# Mutating a minibinder against an IS200-like transposase domain

The target was a transposase IS200-like domain-containing protein from bacteria of the candidate phyla. Its binding site was largely helical, with exposed aromatic side chains among many basic ones.

Target sequence: MVYMTKKRNFKSNNPYHIYNRGNKKERLFLNENDYLYFEDALKYSAGIFKVWIYTWCLMGNHYHLLVKSTNPESIMLMMHRITTSYSFHMRSKYHYVGHIFQGRYCTVEIENEEHFQAVLRYIKNNPVKKKLCKKSEDYRWLTVISEEY

Starting binder, 94 residues: MSFLKIILFLLIILLMSIGFDFEGFGFDDDDIFDEFMSLLDELSDEEFKIVFKMLNIFDKIDKFLFKLRRKYDDDKEFNEYYNKDFGGVYFDDD

A model of the two together, with the target as the first chain:
């Protein structure tokens, strides 16, 4: 078997952990304005498609989101919009040639409260584990909107 | 620098933006998006400039429509959440 196409089947009101990283582990965000652009695209797209955001963390070469939506298609539409918008930003600003992301964004369904809290802790601790800060609260590109499942 | 290539690319963007039902025609949404991203990489710098200008126009229209929908949308729970946590999000005129 040369390939397996994974169909996405987002369940209404179930949280999902979403992540992606730069192609060849290259940086996604080269300066402050790149982070701000991605954050604006995320907030805007979440509003358009009615996606609830629990948290996000933008690392230099990857990102993590924790989100849910009532409409099963909303998360996919949001992620397509963010990915398109950011890819155009990088091409326009840096003349980046080729795929910015390693592949399709990845998703993991959150199954219960314990799983939710474990993923939330994982996302919050990412910048601390990478020694970018001593406390997660000090990392500018980590935003926690809600810690409740 | 194919004029037709640019038109087809913009048509795909429009279909994706309006939520066209690709699954109803037997196409996987992620496959369509992967092809779209591959086509983006194939654009020359001149073709990209044209597409980018058109996307900025679509983006401004989309933001304007979103602002109107928030005012008249009956989804009170989501609107309260969004205004509370993102109420300072700018819809600038750039």
């Amino acid at each position: 078997m040369v390939y397996m196409t994974k169909k996405r089947n987002f369940k209404s009101n179930n949280p999902y952990h979403i992540y992606n990283r730069g192609n060849k582990k290259e940086r996604l965000f080269l300066n402050e304005n790149d982070y701000l652009y991605f954050e604006d695209a995320l907030k805007y797209s979440a509003g358009i498609f009615k996606v609830w955001i629990y948290t996000w963390c933008l690392m230099g070469n990857h990102y993590h989101l924790l989100v849910k939506s009532t409409n099963p298609e909303s998360i996919m539409l949001m992620m397509h919009r963010i990915t398109t918008s950011y890819s155009f930003h990088m091409r326009s600003k840096y003349h980046y040639v080729g795929h910015i992301f390693q592949g399709r964004y990845c998703t993991v369904e959150i199954e219960n409260e314990e799983h939710f809290q474990a993923v939330l802790r994982y996302i919050k601790n990412n910048p601390v584990k990478k020694k970018l800060c001593k406390k997660s609260e000090d990392y500018r590109w980590l935003t926690v909107i809600s810690e409740e499942y | 620098m194919s004029f037709l290539k640019i038109i087809l690319f913009l048509l795909i963007i429009l279909l994706m933006s309006i939520g066209f039902d690709f699954e109803g025609f037997g196409f996987d949404d992620d496959d369509i998006f992967d092809e779209f991203m591959s086509l983006l990489d194939e654009l020359s710098d001149e073709e990209f400039k044209i597409v980018f200008k058109m996307l900025n126009i679509f983006d401004k229209i989309d933001k304007f429509l979103f602002k109107l929908r928030r005012k008249y949308d009956d989804d009170k729970e989501f609107n309260e959440y969004y205004n509370k946590d993102f109420g300072g999000v700018y819809f600038d005129d750039d």

All structures and binding effects described here were predicted by computation rather than measured. A script chose the mutations and applied each set to the parent sequence, meaning the best design up to that point.

## D45E/L55F

With D45E/L55F, predicted binding improved, and this variant became the parent sequence. In binder helix 3, L55 had lain against target F88, whereas the larger F55 also covered target T84 and S85. Binder F58 gained contact with target R81, while E45 lost the salt bridge that D45 had made to target R91. Broader packing plausibly explained the gain, although neither mutation was tested alone.

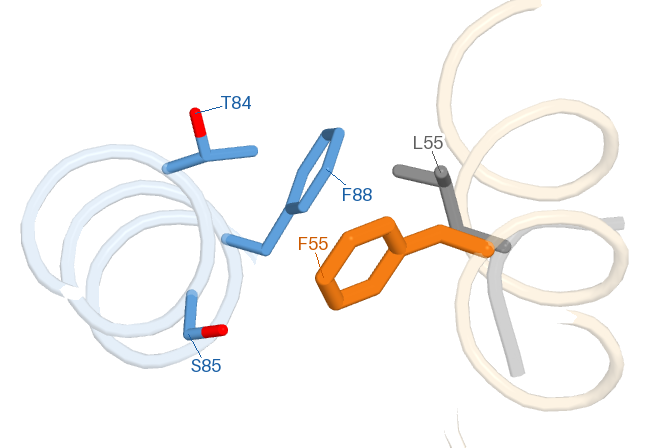
L55F beside target T84, S85 and F88, with the old side chain gray, the new one orange and target residues blue. Dashes in these pictures mark polar contacts in a single prediction; the text counts only contacts that most of the models share.

## D30N/E77F/Y82W/Y90H

The modelled interaction was essentially undisturbed by D30N/E77F/Y82W/Y90H, and the parent sequence was kept. In binder helix 2, neutral N30 exchanged salt bridges to target R8 and R104 for a hydrogen bond to target H80. Binder F77 spread farther around target W52, but W82 lost a hydrogen bond to the target K43 backbone, and H90 left target Y44. Gains and losses may have cancelled.

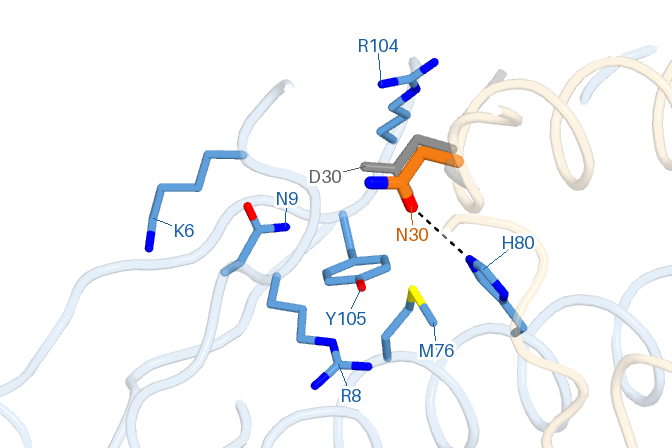
D30N with nearby target residues, including R8, H80 and R104.

## D34E/K63L/D73E/F78I

The D34E/K63L/D73E/F78I variant was expected to bind far less well than the parent sequence and was discarded. In binder helix 4, F78 had spanned target G47, K50, V51 and W52, of which isoleucine reached only W52. Binder E34 lost the salt bridge to target R104, while L63 and E73 preserved the earlier contacts. No single loss could be assigned the blame.

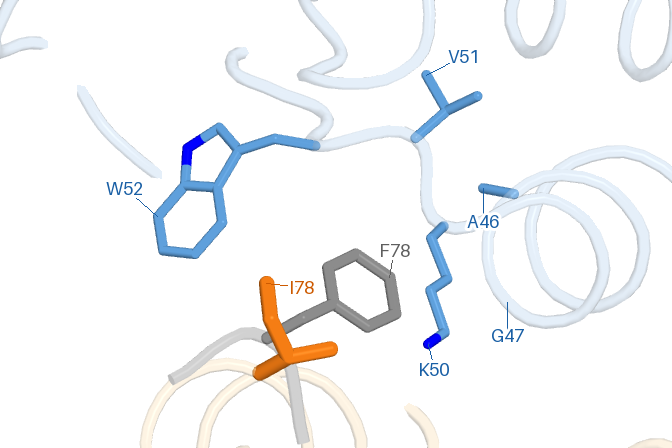
F78I beside target G47, K50, V51 and W52.

## D28F/D62E/R69K/F78P

For D28F/D62E/R69K/F78P, predicted binding worsened greatly, so the parent sequence stood. The binder shifted on the target. Its E62 kept the salt bridge to target R81 and added target Y44 and I48, but K69 and P78 made no lasting contact, and F28 only grazed target M76. Proline, which lacks a backbone amide hydrogen, may also have disturbed binder helix 4.

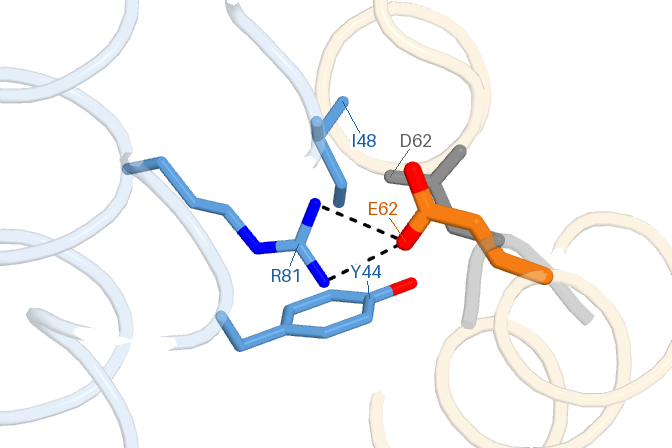
D62E beside target Y44, I48 and R81.

## I13G/D30A/D31E/D73S

I13G/D30A/D31E/D73S left the computed interaction about as strong as before and was not adopted. Binder G13 lost contact with target F88, and the other mutations removed salt bridges to target R8, R104 and K50. New hydrogen bonds from the backbone of binder G19 and F20 to target R8 may have compensated. Exposed salt bridges also often contribute little, because water competes for the charges.

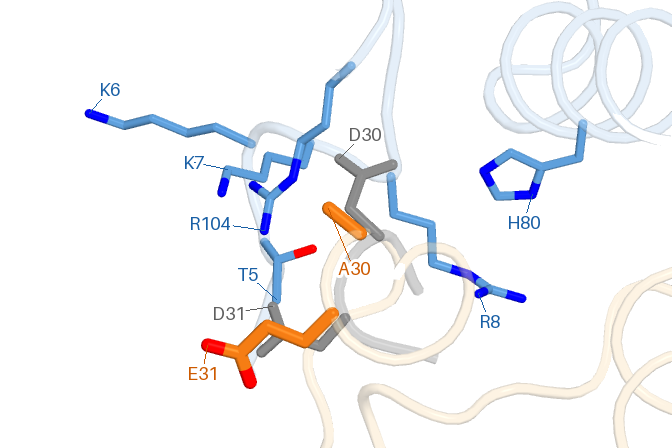
D30A/D31E near target T5, K7, R8 and R104.

## F33N/K63Y

Once F33N/K63Y was introduced, expected binding fell far below that of the parent sequence, which was retained. In binder helix 2, F33 had rested against target H80 and T83, which the small, polar asparagine scarcely reached. Binder Y63 kept contact with target Y44 and added a backbone hydrogen bond, so loss of the F33 ring seemed the likelier cause.

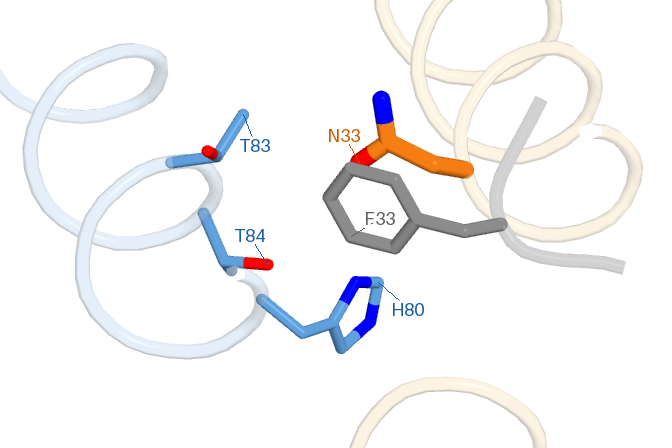
F33N beside target H80, T83 and T84.

## F78Q/Y90W

In the case of F78Q/Y90W, predicted binding held, and the parent sequence was unchanged. Binder Q78 retained only target K50 from the patch that F78 had covered, while W90 lay against target K43 instead of Y44. Broad packing at binder position 78 thus appeared dispensable here, which cautioned against blaming the earlier decline on F78I alone.

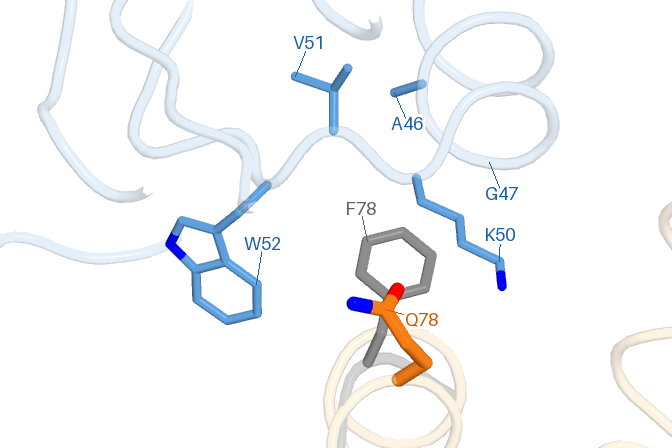
F78Q beside target G47, K50, V51 and W52.

## F55W/D62L

The modelled interaction was little affected by F55W/D62L, and neither mutation was carried forward. Binder W55 covered target T84, S85 and F88, as phenylalanine had. Binder L62 gave up the salt bridge to target R81 for nonpolar contact with target I48. Meanwhile, binder D59 paired with that arginine, suggesting that a neighbouring acid could take over.

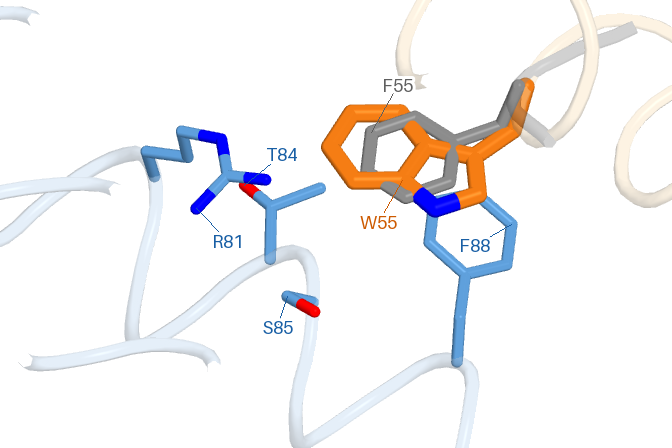
F55W beside target R81, T84, S85 and F88.

## F9L/S17T/F33N/F52K

Binding of the F9L/S17T/F33N/F52K variant was expected to decrease sharply, and it was rejected. Binder N33 again made only glancing contact with target H80 and T83, and L9 no longer reached target F88. Binder K52 placed a charge beside that ring while hydrogen bonding to target S92, and T17 met target R81 through a backbone hydrogen bond. The repeated decline strengthened the case against F33N without isolating it.

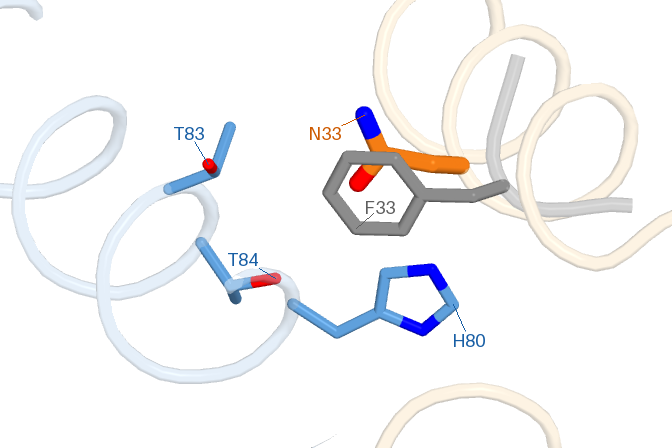
F33N in this variant, with target H80, T83 and T84.

## L40S/Y82T

With L40S/Y82T, predicted binding held steady, and the parent sequence remained. Binder S40 still touched target F88 and kept the hydrogen bond to target R91, which used the binder backbone and so did not require leucine. Binder T82 lost the tyrosine's contacts with target K43 and G47 at little apparent cost, perhaps offset by new ones such as binder F91 against target Y44.

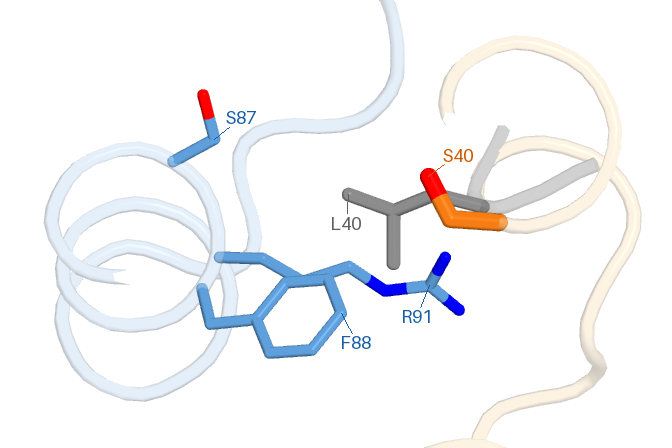
L40S beside target S87, F88 and R91.

## D28S/F36M/K63R/K67F

Owing to D28S/F36M/K63R/K67F, the predicted interaction was reinforced, and this variant became the parent sequence. In binder helix 3, R63 stayed against target Y44 and added a salt bridge to target D40, a pairing suited to arginine's long reach. Binder M36 preserved contact with target T84, whereas S28 and F67 made little or none. Binder V89 and Y90 also formed new contacts with target Y44, so R63 was only one plausible contributor.

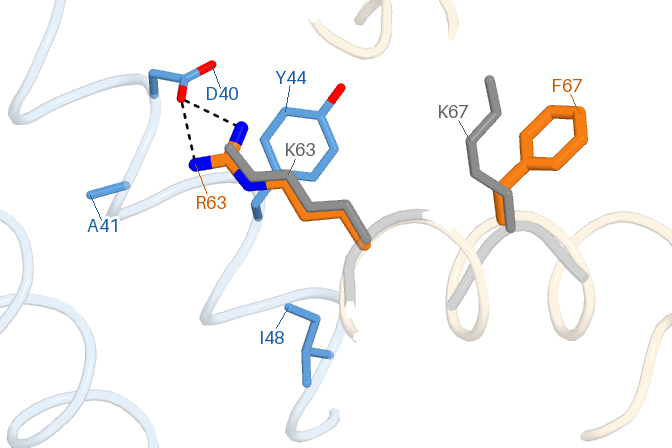
K63R/K67F near target D40, A41, Y44 and I48.

## E23W/D31R

The E23W/D31R variant was expected to bind less well than the new parent sequence and was set aside. Binder W23 lost contact with target K7, and R31 lost both the hydrogen bond to target T5 and the salt bridge to target R104. Since D31E had lost that bridge without a net penalty, charge reversal or the accompanying tryptophan may have mattered more.

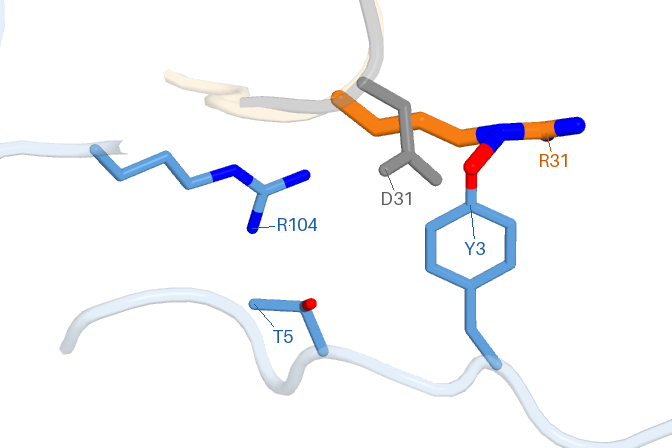
D31R near target Y3, T5 and R104.

## S28Y/D75M

For S28Y/D75M, computed binding worsened, and the parent sequence was kept. In a binder loop, Y28 gained contacts with target M76, L77 and H80, but M75 lost the salt bridge to target K50. The binder also shifted, drawing its F9 and I13 away from target F88. The local gain apparently failed to repay losses elsewhere.

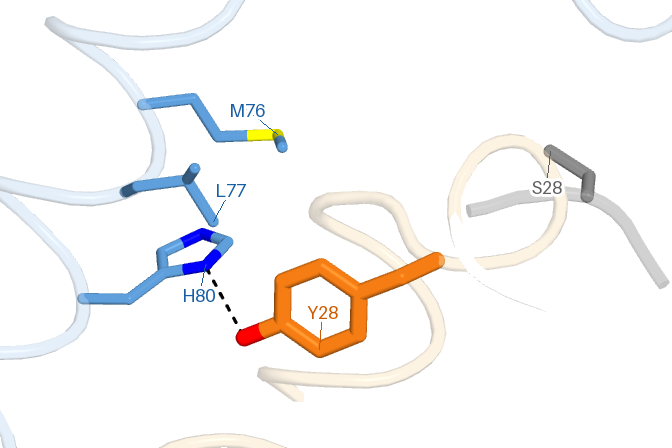
S28Y beside target M76, L77 and H80, with the old binder superimposed on the new pose.

## F55Y/D85N

F55Y/D85N left the predicted interaction largely undisturbed and was not retained. Binder Y55 kept the packing against target T84, S85 and F88 and hydrogen bonded to S85, but lost target R81. Binder N85 touched target I145 as aspartate had, suggesting that this contact needed no charge.

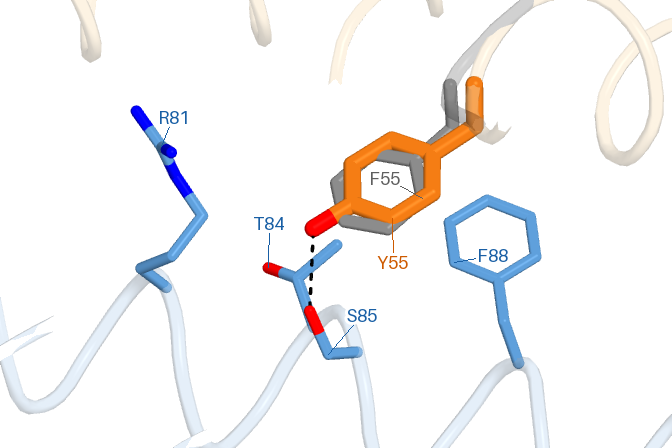
F55Y beside target R81, T84, S85 and F88.

## E42S/D62S/F78Y/V89D

With E42S/D62S/F78Y/V89D, binding was expected to stay level with the parent sequence, which therefore stood. Binder Y78 preserved the ring's packing and added hydrogen bonds to the backbone of target A46 and V51. Possibly offsetting this, binder S62 lost the salt bridge to target R81, and D89 only brushed target Y44. Binder position 42 remained outside the interface.

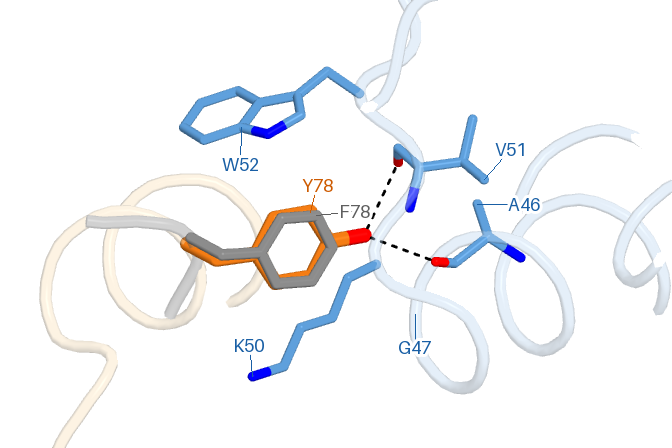
F78Y beside target A46, G47, K50, V51 and W52.

## M16D/D30L/L40Q/Y82F

With M16D/D30L/L40Q/Y82F, predicted binding worsened greatly, and the variant was discarded. Binder L30 lost target R8 and R104, and F82 lost target K43, while Q40 kept the earlier contacts and D16 hydrogen bonded to target H80. Similar losses at binder positions 30 and 82 had been tolerated separately, so the contacts did not fully explain the drop. Their combination, or partial burial of the D16 charge, may have been responsible.

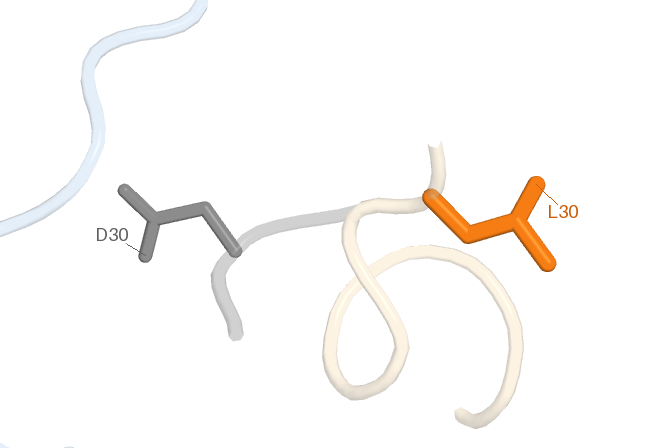
D30L, with the old binder superimposed on the new pose and no target residue close enough to draw.

## The resulting design and the target's preferences

The best design combined D45E/L55F with D28S/F36M/K63R/K67F. It was predicted to bind far better than the starting binder, with a confidently modelled interface.

Final sequence: MSFLKIILFLLIILLMSIGFDFEGFGFSDDDIFDEMMSLLDELSEEEFKIVFKMFNIFDKIDRFLFFLRRKYDDDKEFNEYYNKDFGGVYFDDD

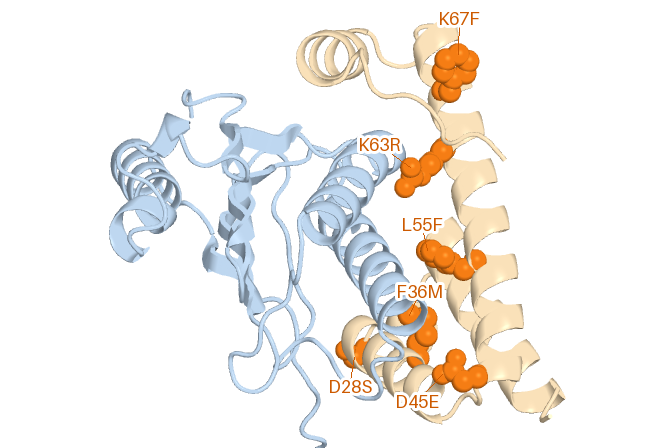
The final complex, with the target pale blue, the binder pale orange and side chains that differ from the start as orange spheres.

The predictions favored aromatic packing along the target helix bearing H80, T84 and F88. Binder F33 covered one end, and F48, F52 and F55 gathered around target F88. Phenylalanine, tyrosine and tryptophan all appeared acceptable at binder position 55. Around this core, the favored design placed binder R63 against target D40 and Y44, with acids facing the target's basic residues: binder D30, D31 and D34 near target R104, D59 and D62 near target R81, and D75 near target K50. Several of these salt bridges were expendable, and binder positions 40, 78 and 82 accepted some polar replacements.

The predictions disfavored variants carrying a small polar residue at binder position 33, a positive charge at 31, proline in helix 4, or an aromatic residue at 28, which both times accompanied a shifted pose. Because mutations always came in groups, these assignments remained inferences. Overall, the models favored extending contacts while preserving the existing packing, and an added hydrogen bond was no guarantee of better predicted binding.